Antibody changes against a DUF3307 domain-containing protein

The target is a DUF3307 domain-containing protein from Prochlorococcus, possibly one domain of a larger chain. The site is largely helical and rich in nonpolar side chains, and it brings together both ends of the sequence and a short central loop.

Target sequence: MYFLEKLVPLVLGHFVADFAIQTDTVAINKCPNNNSKININWSWWMTGHVSLHGLIVFFVTGNSYLAFAEAIIHFYIDYLKCMGKFNLLIDQTLHIICKMIWVLFIIST

Starting antibody Fv: VH: EVQLQESGPSLVKPSQTLSLTCSVTGVSLTNDKRNWIRKFPGNKFEYMGYIYGYNWDYYNPSLKSRISFTRDTSKNQFYLKLNSVTTEDTATYYCAIYRLQIWGAGTTVTVSS VL: DVVMTQSPVSLPVSLGDQASISCRSSQSLPPLLGLNQLHWFLQKPGQSPKLLIYKISNRASGVPDRFSGSGSGTDFTFKISRVEAEDLGVYFCFQKTLDPNTFGGGTKLEIK

A model of the two together, with the target as the first chain:
């Protein structure tokens, strides 16, 4: 099915970025409430992380607006997870839903 | 004003490859679908597919084995290549953008010996 | 493939009459998150197709409000409330919901 054919690269890229590329250092320091000894504000760590996700969406779709939207929404979802509002399952489900929305946006326009 | 113009050969021999160019003025090619449609004799349209972004393409399954799309953003052009043509590929070929709101004038291609 | 069947094939009308064109799909066109992809085009003699209605019922830019579309599932309708001379040509429906994306066979609107 064409939808799944286009969704797969986005989902695979998401898991590569979140679990293979994201180090423990990034995962800890991107949260505003971290106790890290590294003197770089959490917002820089978070921005770098979500920018990778945005770049993956840009590489797959070629759409700079979707790439920017991914970075912003990914920032918001990860922020809420840092604040204890989401467990891992909810966090990952929301990220996958975003990828589905990007595919539907392109197919339907 | 946005304008599209199709160009290419008007006559192609069977078994050869049909190559068409769509030249676009007034917009960037990156963030819009660049479509190819053809109209057969007898008023029958076929949607051939589109190019989107860098690596996102859609091809009509009936054509998927023979068709490819390419683009050249520096020339603001996109291209249709249809391999192994037969007389059944005789049609008027259109390019279109903006969700099929803006079409070229069309170019008629005859496949004949 | 999804076959789009238009009726009538030819529709003779008088100026000022209402015109109604039907388009029926061989498979249901489900609303994918409300993203119905049934469009209507007009091709006048010697011209390229012009988009009139997109996503079942939305008028394209510059299209008069005498043109309307409706429908769901397998049955879709295009209407002109008062036919004008400039409305002559062949009307096509186009579905972009299911793969492959397919056009209807056309309905020729002609003045009596």

Every structure and outcome here is a prediction from a structural model, plausible but untested by experiment. HC and LC mark the antibody's heavy and light chains, each numbered sequentially.

At the start, the second HC binding loop faces target Y2, K6, V103, I106 and the stretch around N63. HC K33, HC R99, LC L35 and LC Q37 meet the target's tail, I106 to T109. Each mutant is built from, and compared with, the best design so far, called the baseline.

1. What happens with HC Y50F and LC L33T? Result: Computed binding goes down sharply. HC Y50 hydrogen-bonds to target Y2, while LC L33 only grazes target L104, and the mutant has no reliable placement on the target. Losing the tyrosine hydroxyl is a plausible cause, but the two changes are not separated.

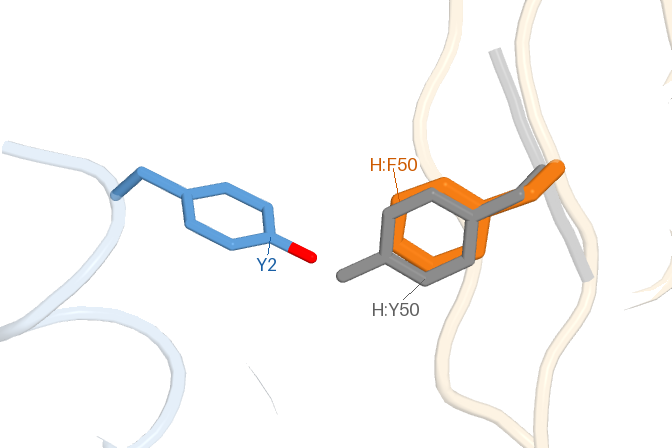
HC Y50F is shown beside target Y2, with the old side chain gray, the new one orange and the target blue. These views use one predicted model apiece and draw its polar contacts as dashes; some don't hold up in repeat predictions, and the text doesn't count them.

2. How does HC Y52M fare alone? Result: Computed binding goes far down. The tyrosine hydrogen-bonds to target N63 and rests against N63 and I106; with methionine, no convincing complex emerges. A flexible, nonpolar chain probably cannot replace a rigid ring that also carries a polar group.

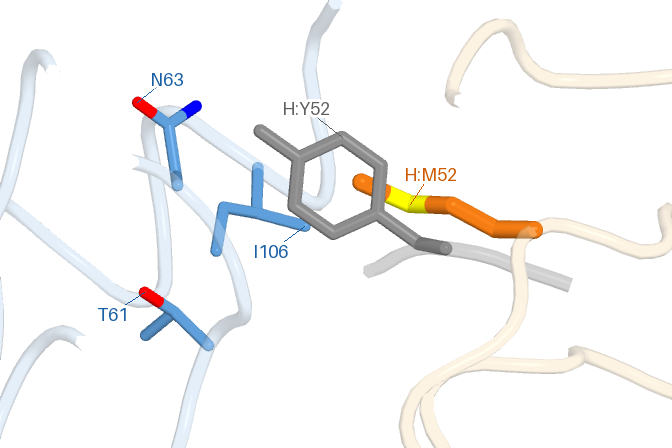
HC Y52M is shown with target T61, N63 and I106.

3. What about HC Y52F with HC R99P and LC L33T? Result: Computed binding goes down steeply. Phenylalanine keeps the ring beside target N63 but lacks the hydroxyl, and proline replaces an arginine lying against target T109. The mutant's position is uncertain, and any of the changes could contribute.

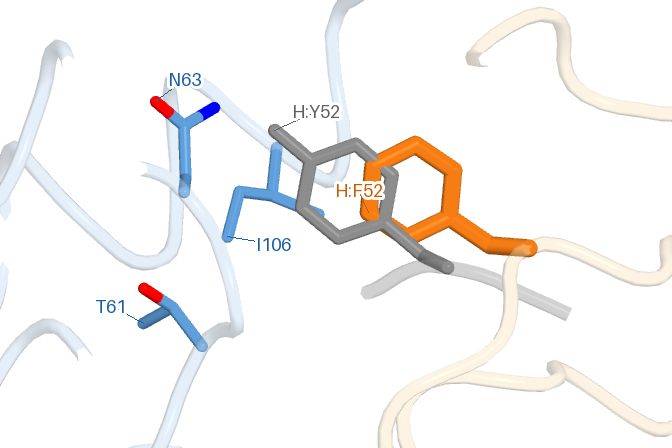
HC Y52F appears among target T61, N63 and I106.

4. What does LC L35Q do? Result: Computed binding goes up. In the first LC loop, the leucine touches target S108, whereas the polar glutamine finds no lasting partner. Nearby, LC L32 now meets target S108 and LC L33 meets target F105, so the benefit may come from the loop settling differently. This mutant becomes the baseline.

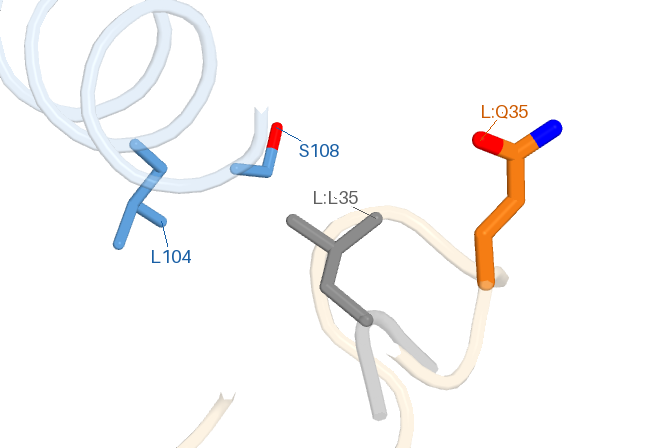
LC L35Q is shown near target L104 and S108.

5. Where do HC K33L and HC D57S take us? Result: Computed binding goes up. Leucine still touches target T109 but gives up the lysine's hydrogen bonds to the backbone of target I106, I107 and T109. The backbone of HC residue 57, bonded only to target K6 in this baseline, now reaches Y2 as well, while LC L33 leaves target F105. Serine may outweigh the losses, though this pair cannot establish that. Both changes are carried forward.

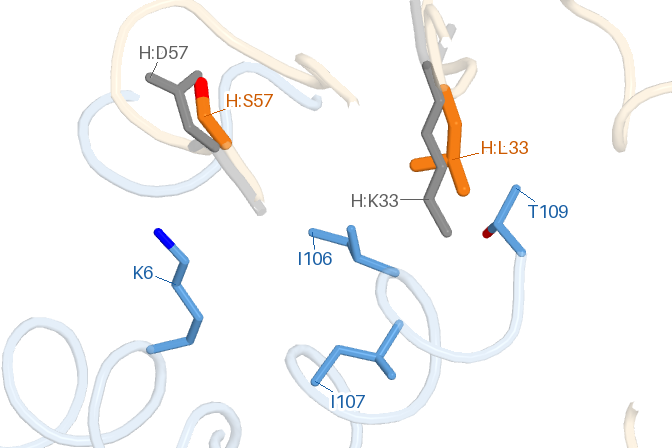
HC K33L and D57S are shown with target K6, I106, I107 and T109.

6. What follows from HC L33H with HC W56D? Result: Computed binding goes down heavily. HC W56 spreads across target K6, V60, T61, V103 and I106 and hydrogen-bonds to target Y2. A small, charged aspartate seems ill suited to that largely nonpolar patch. No dependable complex is predicted, however, and the histidine near target T109 may share the blame.

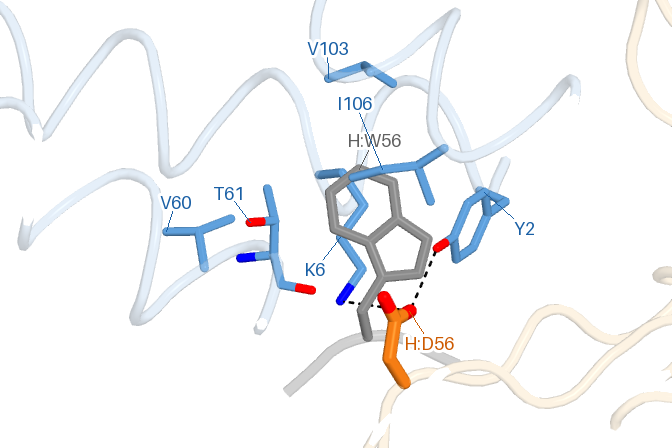
HC W56D is drawn with target Y2, K6, V60, T61, V103 and I106.

7. How do HC N31R, HC L33F and LC L32I behave together? Result: Computed binding goes down a long way. HC N31 sits against target N63, while arginine merely brushes target G62 to Y65. Phenylalanine adds contact with target I106, isoleucine settles on target S108 and HC Y54 reaches target F58, but HC S57 loses its bond to target Y2. Added nonpolar contact is evidently no guarantee of improvement.

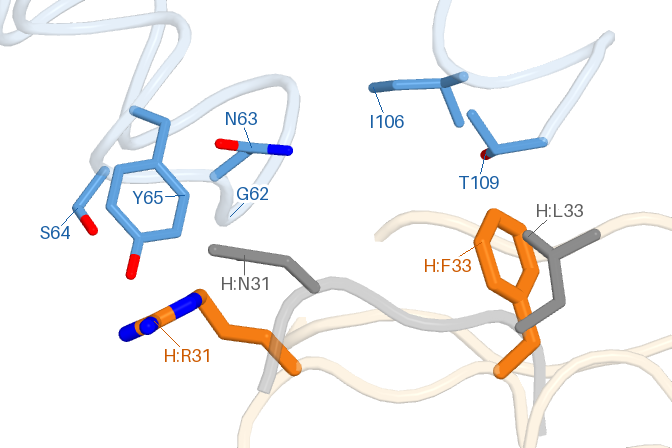
HC N31R and L33F appear with target G62 to Y65, I106 and T109.

8. What if we combine HC Y52L, HC W56G and LC K96N? Result: Computed binding goes down sharply. Both aromatic side chains lying on target I106 disappear, along with a lysine that hydrogen-bonds to the backbone of target T109. The mutant cannot be placed with confidence, perhaps because the smaller replacements leave too much surface uncovered.

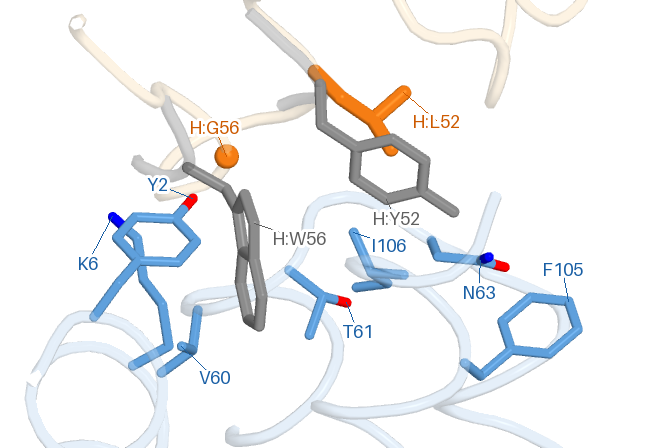
HC W56G and Y52L are laid onto the baseline pose near target Y2, K6, V60, N63 and I106.

9. What should we expect of HC N31Y with HC Y50P? Result: Computed binding goes far down. The original residues touch target N63 and hydrogen-bond to target Y2, respectively, and the mutant finds no clear binding position. Proline cannot supply that side-chain bond and may distort the backbone, while tyrosine may crowd the target's central loop.

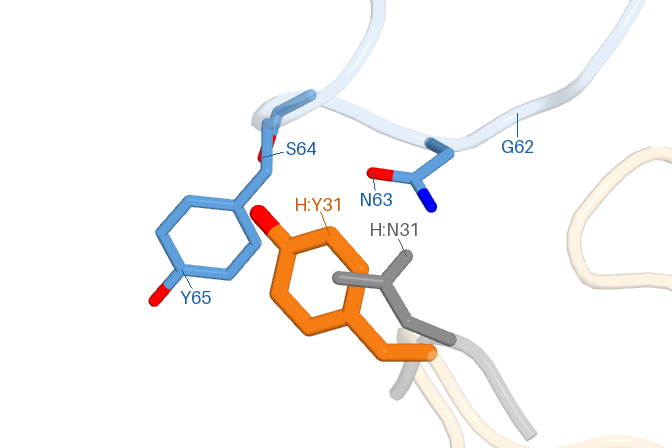
HC N31Y is laid onto the baseline pose beside target G62, N63, S64 and Y65.

10. And HC Y52W with HC G53E? Result: Computed binding goes down steeply. HC Y52 fits against target T61, N63 and I106, and the neighbouring glycine just reaches T61. Both replacements are larger, so crowding is a reasonable guess, but there is no trustworthy structure to confirm it.

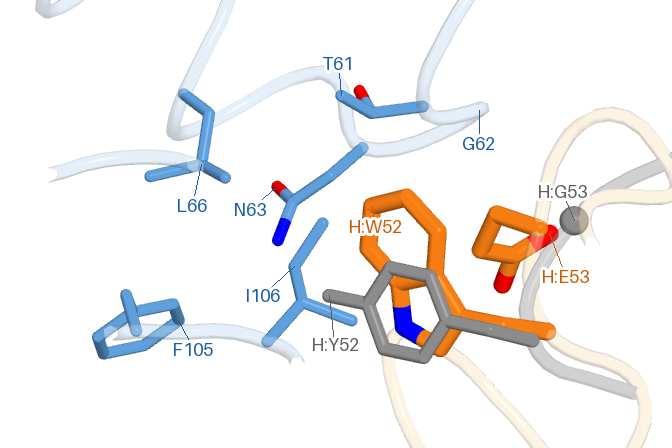
HC Y52W and G53E are overlaid on the baseline pose near target T61, G62, N63 and I106.

11. How does HC Y52I pair with LC K96W? Result: Computed binding goes down greatly. The old side chains hydrogen-bond to target N63 and the backbone of target T109. Isoleucine has no polar group, and tryptophan lacks lysine's flexible, charged tip. Either loss could explain why the antibody's placement becomes uncertain.

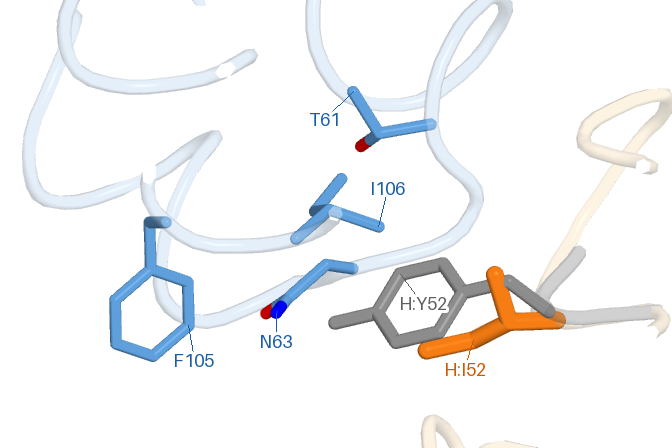
HC Y52I is overlaid on the baseline pose with target T61, N63, F105 and I106.

12. What comes of HC L33Q with LC Q35L? Result: Computed binding goes up. Glutamine keeps the contact with target T109 and hydrogen-bonds to the backbone of target I106, I107 and T109, as its amide allows and leucine's side chain does not. The restored LC L35 lies against target L104 and S108, though LC Q37 loses its bond to S108. Either change could carry the gain, and both enter the baseline.

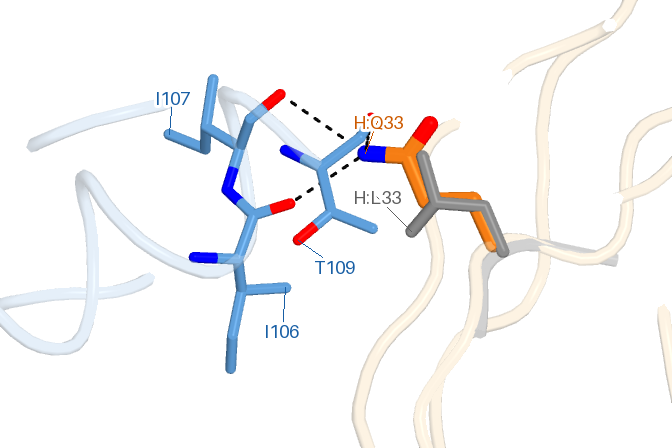
HC L33Q is shown with target I106, I107 and T109.

13. What do HC Y52K, HC S57L and LC L35I produce? Result: Computed binding goes down sharply. Lysine removes the ring beside target N63 and I106, leucine adds bulk where the HC backbone meets target Y2 and K6, and isoleucine reshapes the side chain facing target L104 and S108. Without a credible complex, their effects cannot be traced.

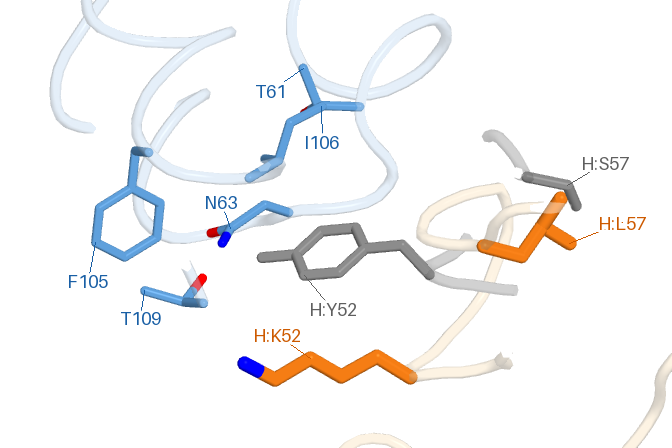
HC Y52K and S57L appear with target T61, N63, F105, I106 and T109.

14. What about HC Y50E with HC Y52F? Result: Computed binding goes down by a wide margin. The tyrosines that hydrogen-bond to target Y2 and N63 are both replaced, and no reliable arrangement is found. This fits a role for their hydroxyls, although the new negative charge could also be costly.

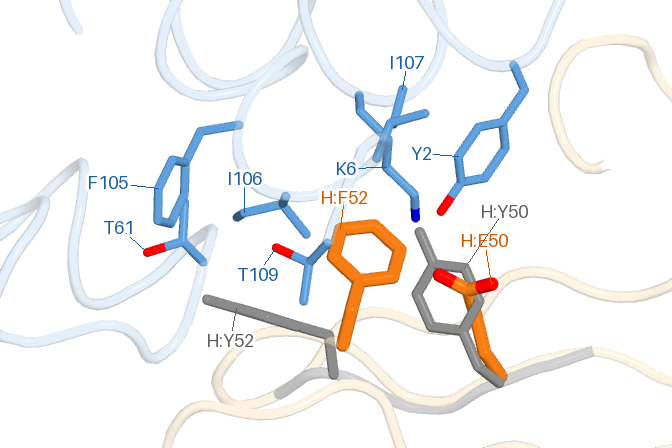
HC Y50E and Y52F are laid onto the baseline pose near target Y2, K6, T61 and I106.

15. What does HC Q33K do by itself? Result: Computed binding goes far down. Lysine bonds to the same stretch of target backbone as glutamine and adds contact with target I106. Elsewhere, HC N31 loses its hydrogen bond to target N63 and touches Y65, HC Y52 gains target T61, and LC Q37 shifts its bond from target I107 to S108. These mixed movements do not clearly explain so large a fall.

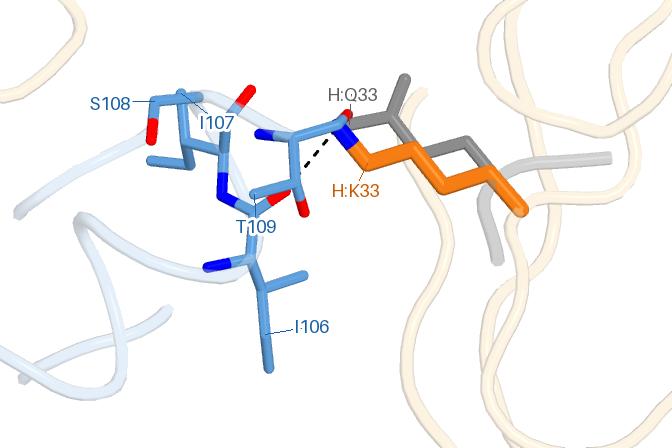
HC Q33K is shown with target I106, I107, S108 and T109.

16. How do HC Q33S and HC S57I fare? Result: Computed binding goes down heavily. Serine is probably too short to reach the target's tail as glutamine does, and branched isoleucine may disturb the backbone bonds to target Y2 and K6. The predicted complex is too uncertain to decide between these ideas.

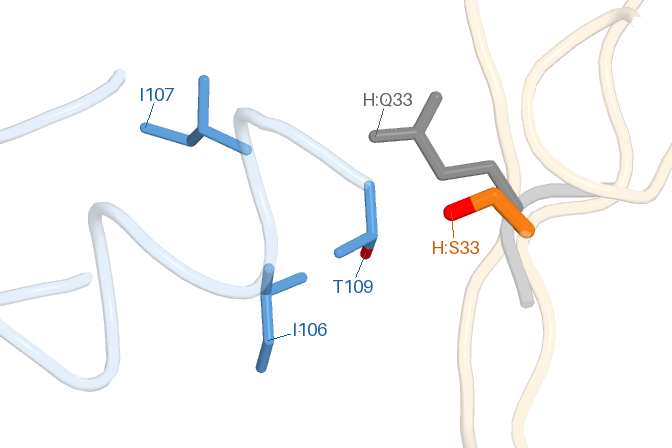
HC Q33S is drawn beside target I106, I107 and T109.

17. What happens with HC S57D alone? Result: Computed binding goes down steeply. Both residues bond through their backbone to target Y2 and K6, and aspartate gains no salt bridge with that lysine. Farther off, HC N31 loses its bond to target N63. Serine is clearly favored in this setting, but the local contacts do not say why.

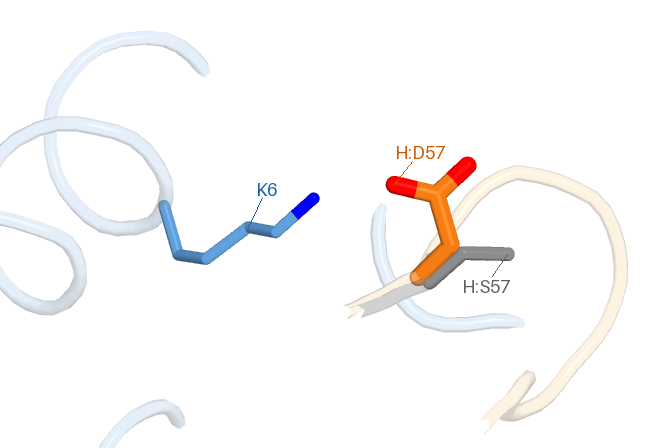
HC S57D is shown beside target K6.

18. What do we get from HC Q33K, HC Y54I and LC P100E? Result: Computed binding goes up. Lysine keeps the bonds to the target's tail and leans on I106 instead of T109. Neither of the other positions holds a steady target contact, before or after. LC K96 gains a backbone bond to target I107 and contact with S108, while LC Q37 moves its bond from target I107 to S108. Since HC Q33K alone is harmful, one or both companions probably help indirectly, perhaps by reshaping their loops. All three changes are kept.

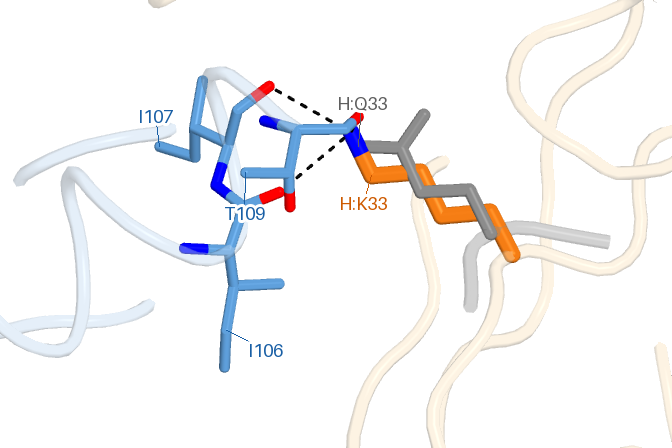
HC Q33K appears with target I106, I107 and T109.

Mutant 18 is the best design overall, with computed binding far above that of the start. Because HC K33 and LC L35 have returned, its net changes are HC Y54I, HC D57S and LC P100E.

Final sequence: VH: EVQLQESGPSLVKPSQTLSLTCSVTGVSLTNDKRNWIRKFPGNKFEYMGYIYGINWSYYNPSLKSRISFTRDTSKNQFYLKLNSVTTEDTATYYCAIYRLQIWGAGTTVTVSS VL: DVVMTQSPVSLPVSLGDQASISCRSSQSLPPLLGLNQLHWFLQKPGQSPKLLIYKISNRASGVPDRFSGSGSGTDFTFKISRVEAEDLGVYFCFQKTLDENTFGGGTKLEIK

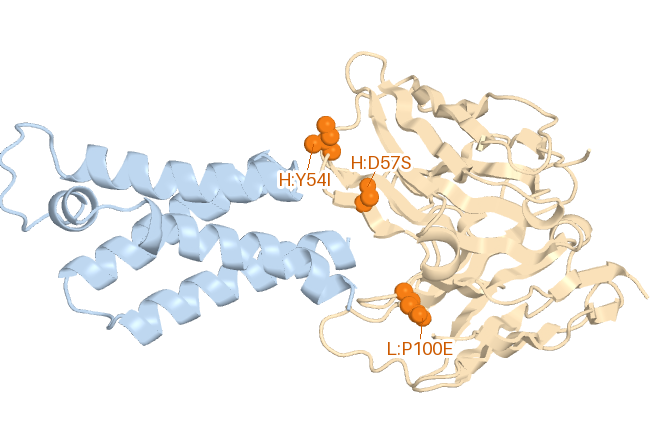
The final complex is shown with the target pale blue, the antibody pale orange and the side chains that differ from the start as orange spheres.

So what does this target want from a binder? The predictions favor an aromatic core in the second HC loop: W56 over the patch around target V60, V103 and I106, Y50 bonding to target Y2, and Y52 offering both a ring and a hydroxyl at target N63. The case is firmest for HC Y52, the only one of these replaced alone. Beside them, small, neutral HC S57 is preferred to aspartate.

At the target's tail, the predictions favor long hydrogen-bond donors reaching the backbone: LC Q37, LC K96, and glutamine or lysine at HC 33. That last choice depends on the surrounding sequence, and even leucine appears there in an improved mutant. At the edges of the final model, HC N31 bonds to target N63, LC D99 bonds to the backbone of target M1 to F3, and HC K64 forms a salt bridge with target E5, though none is tested alone.

The predictions argue against removing the core aromatics, putting charge or bulk at HC 57, and assuming that a change behaves the same way in every combination.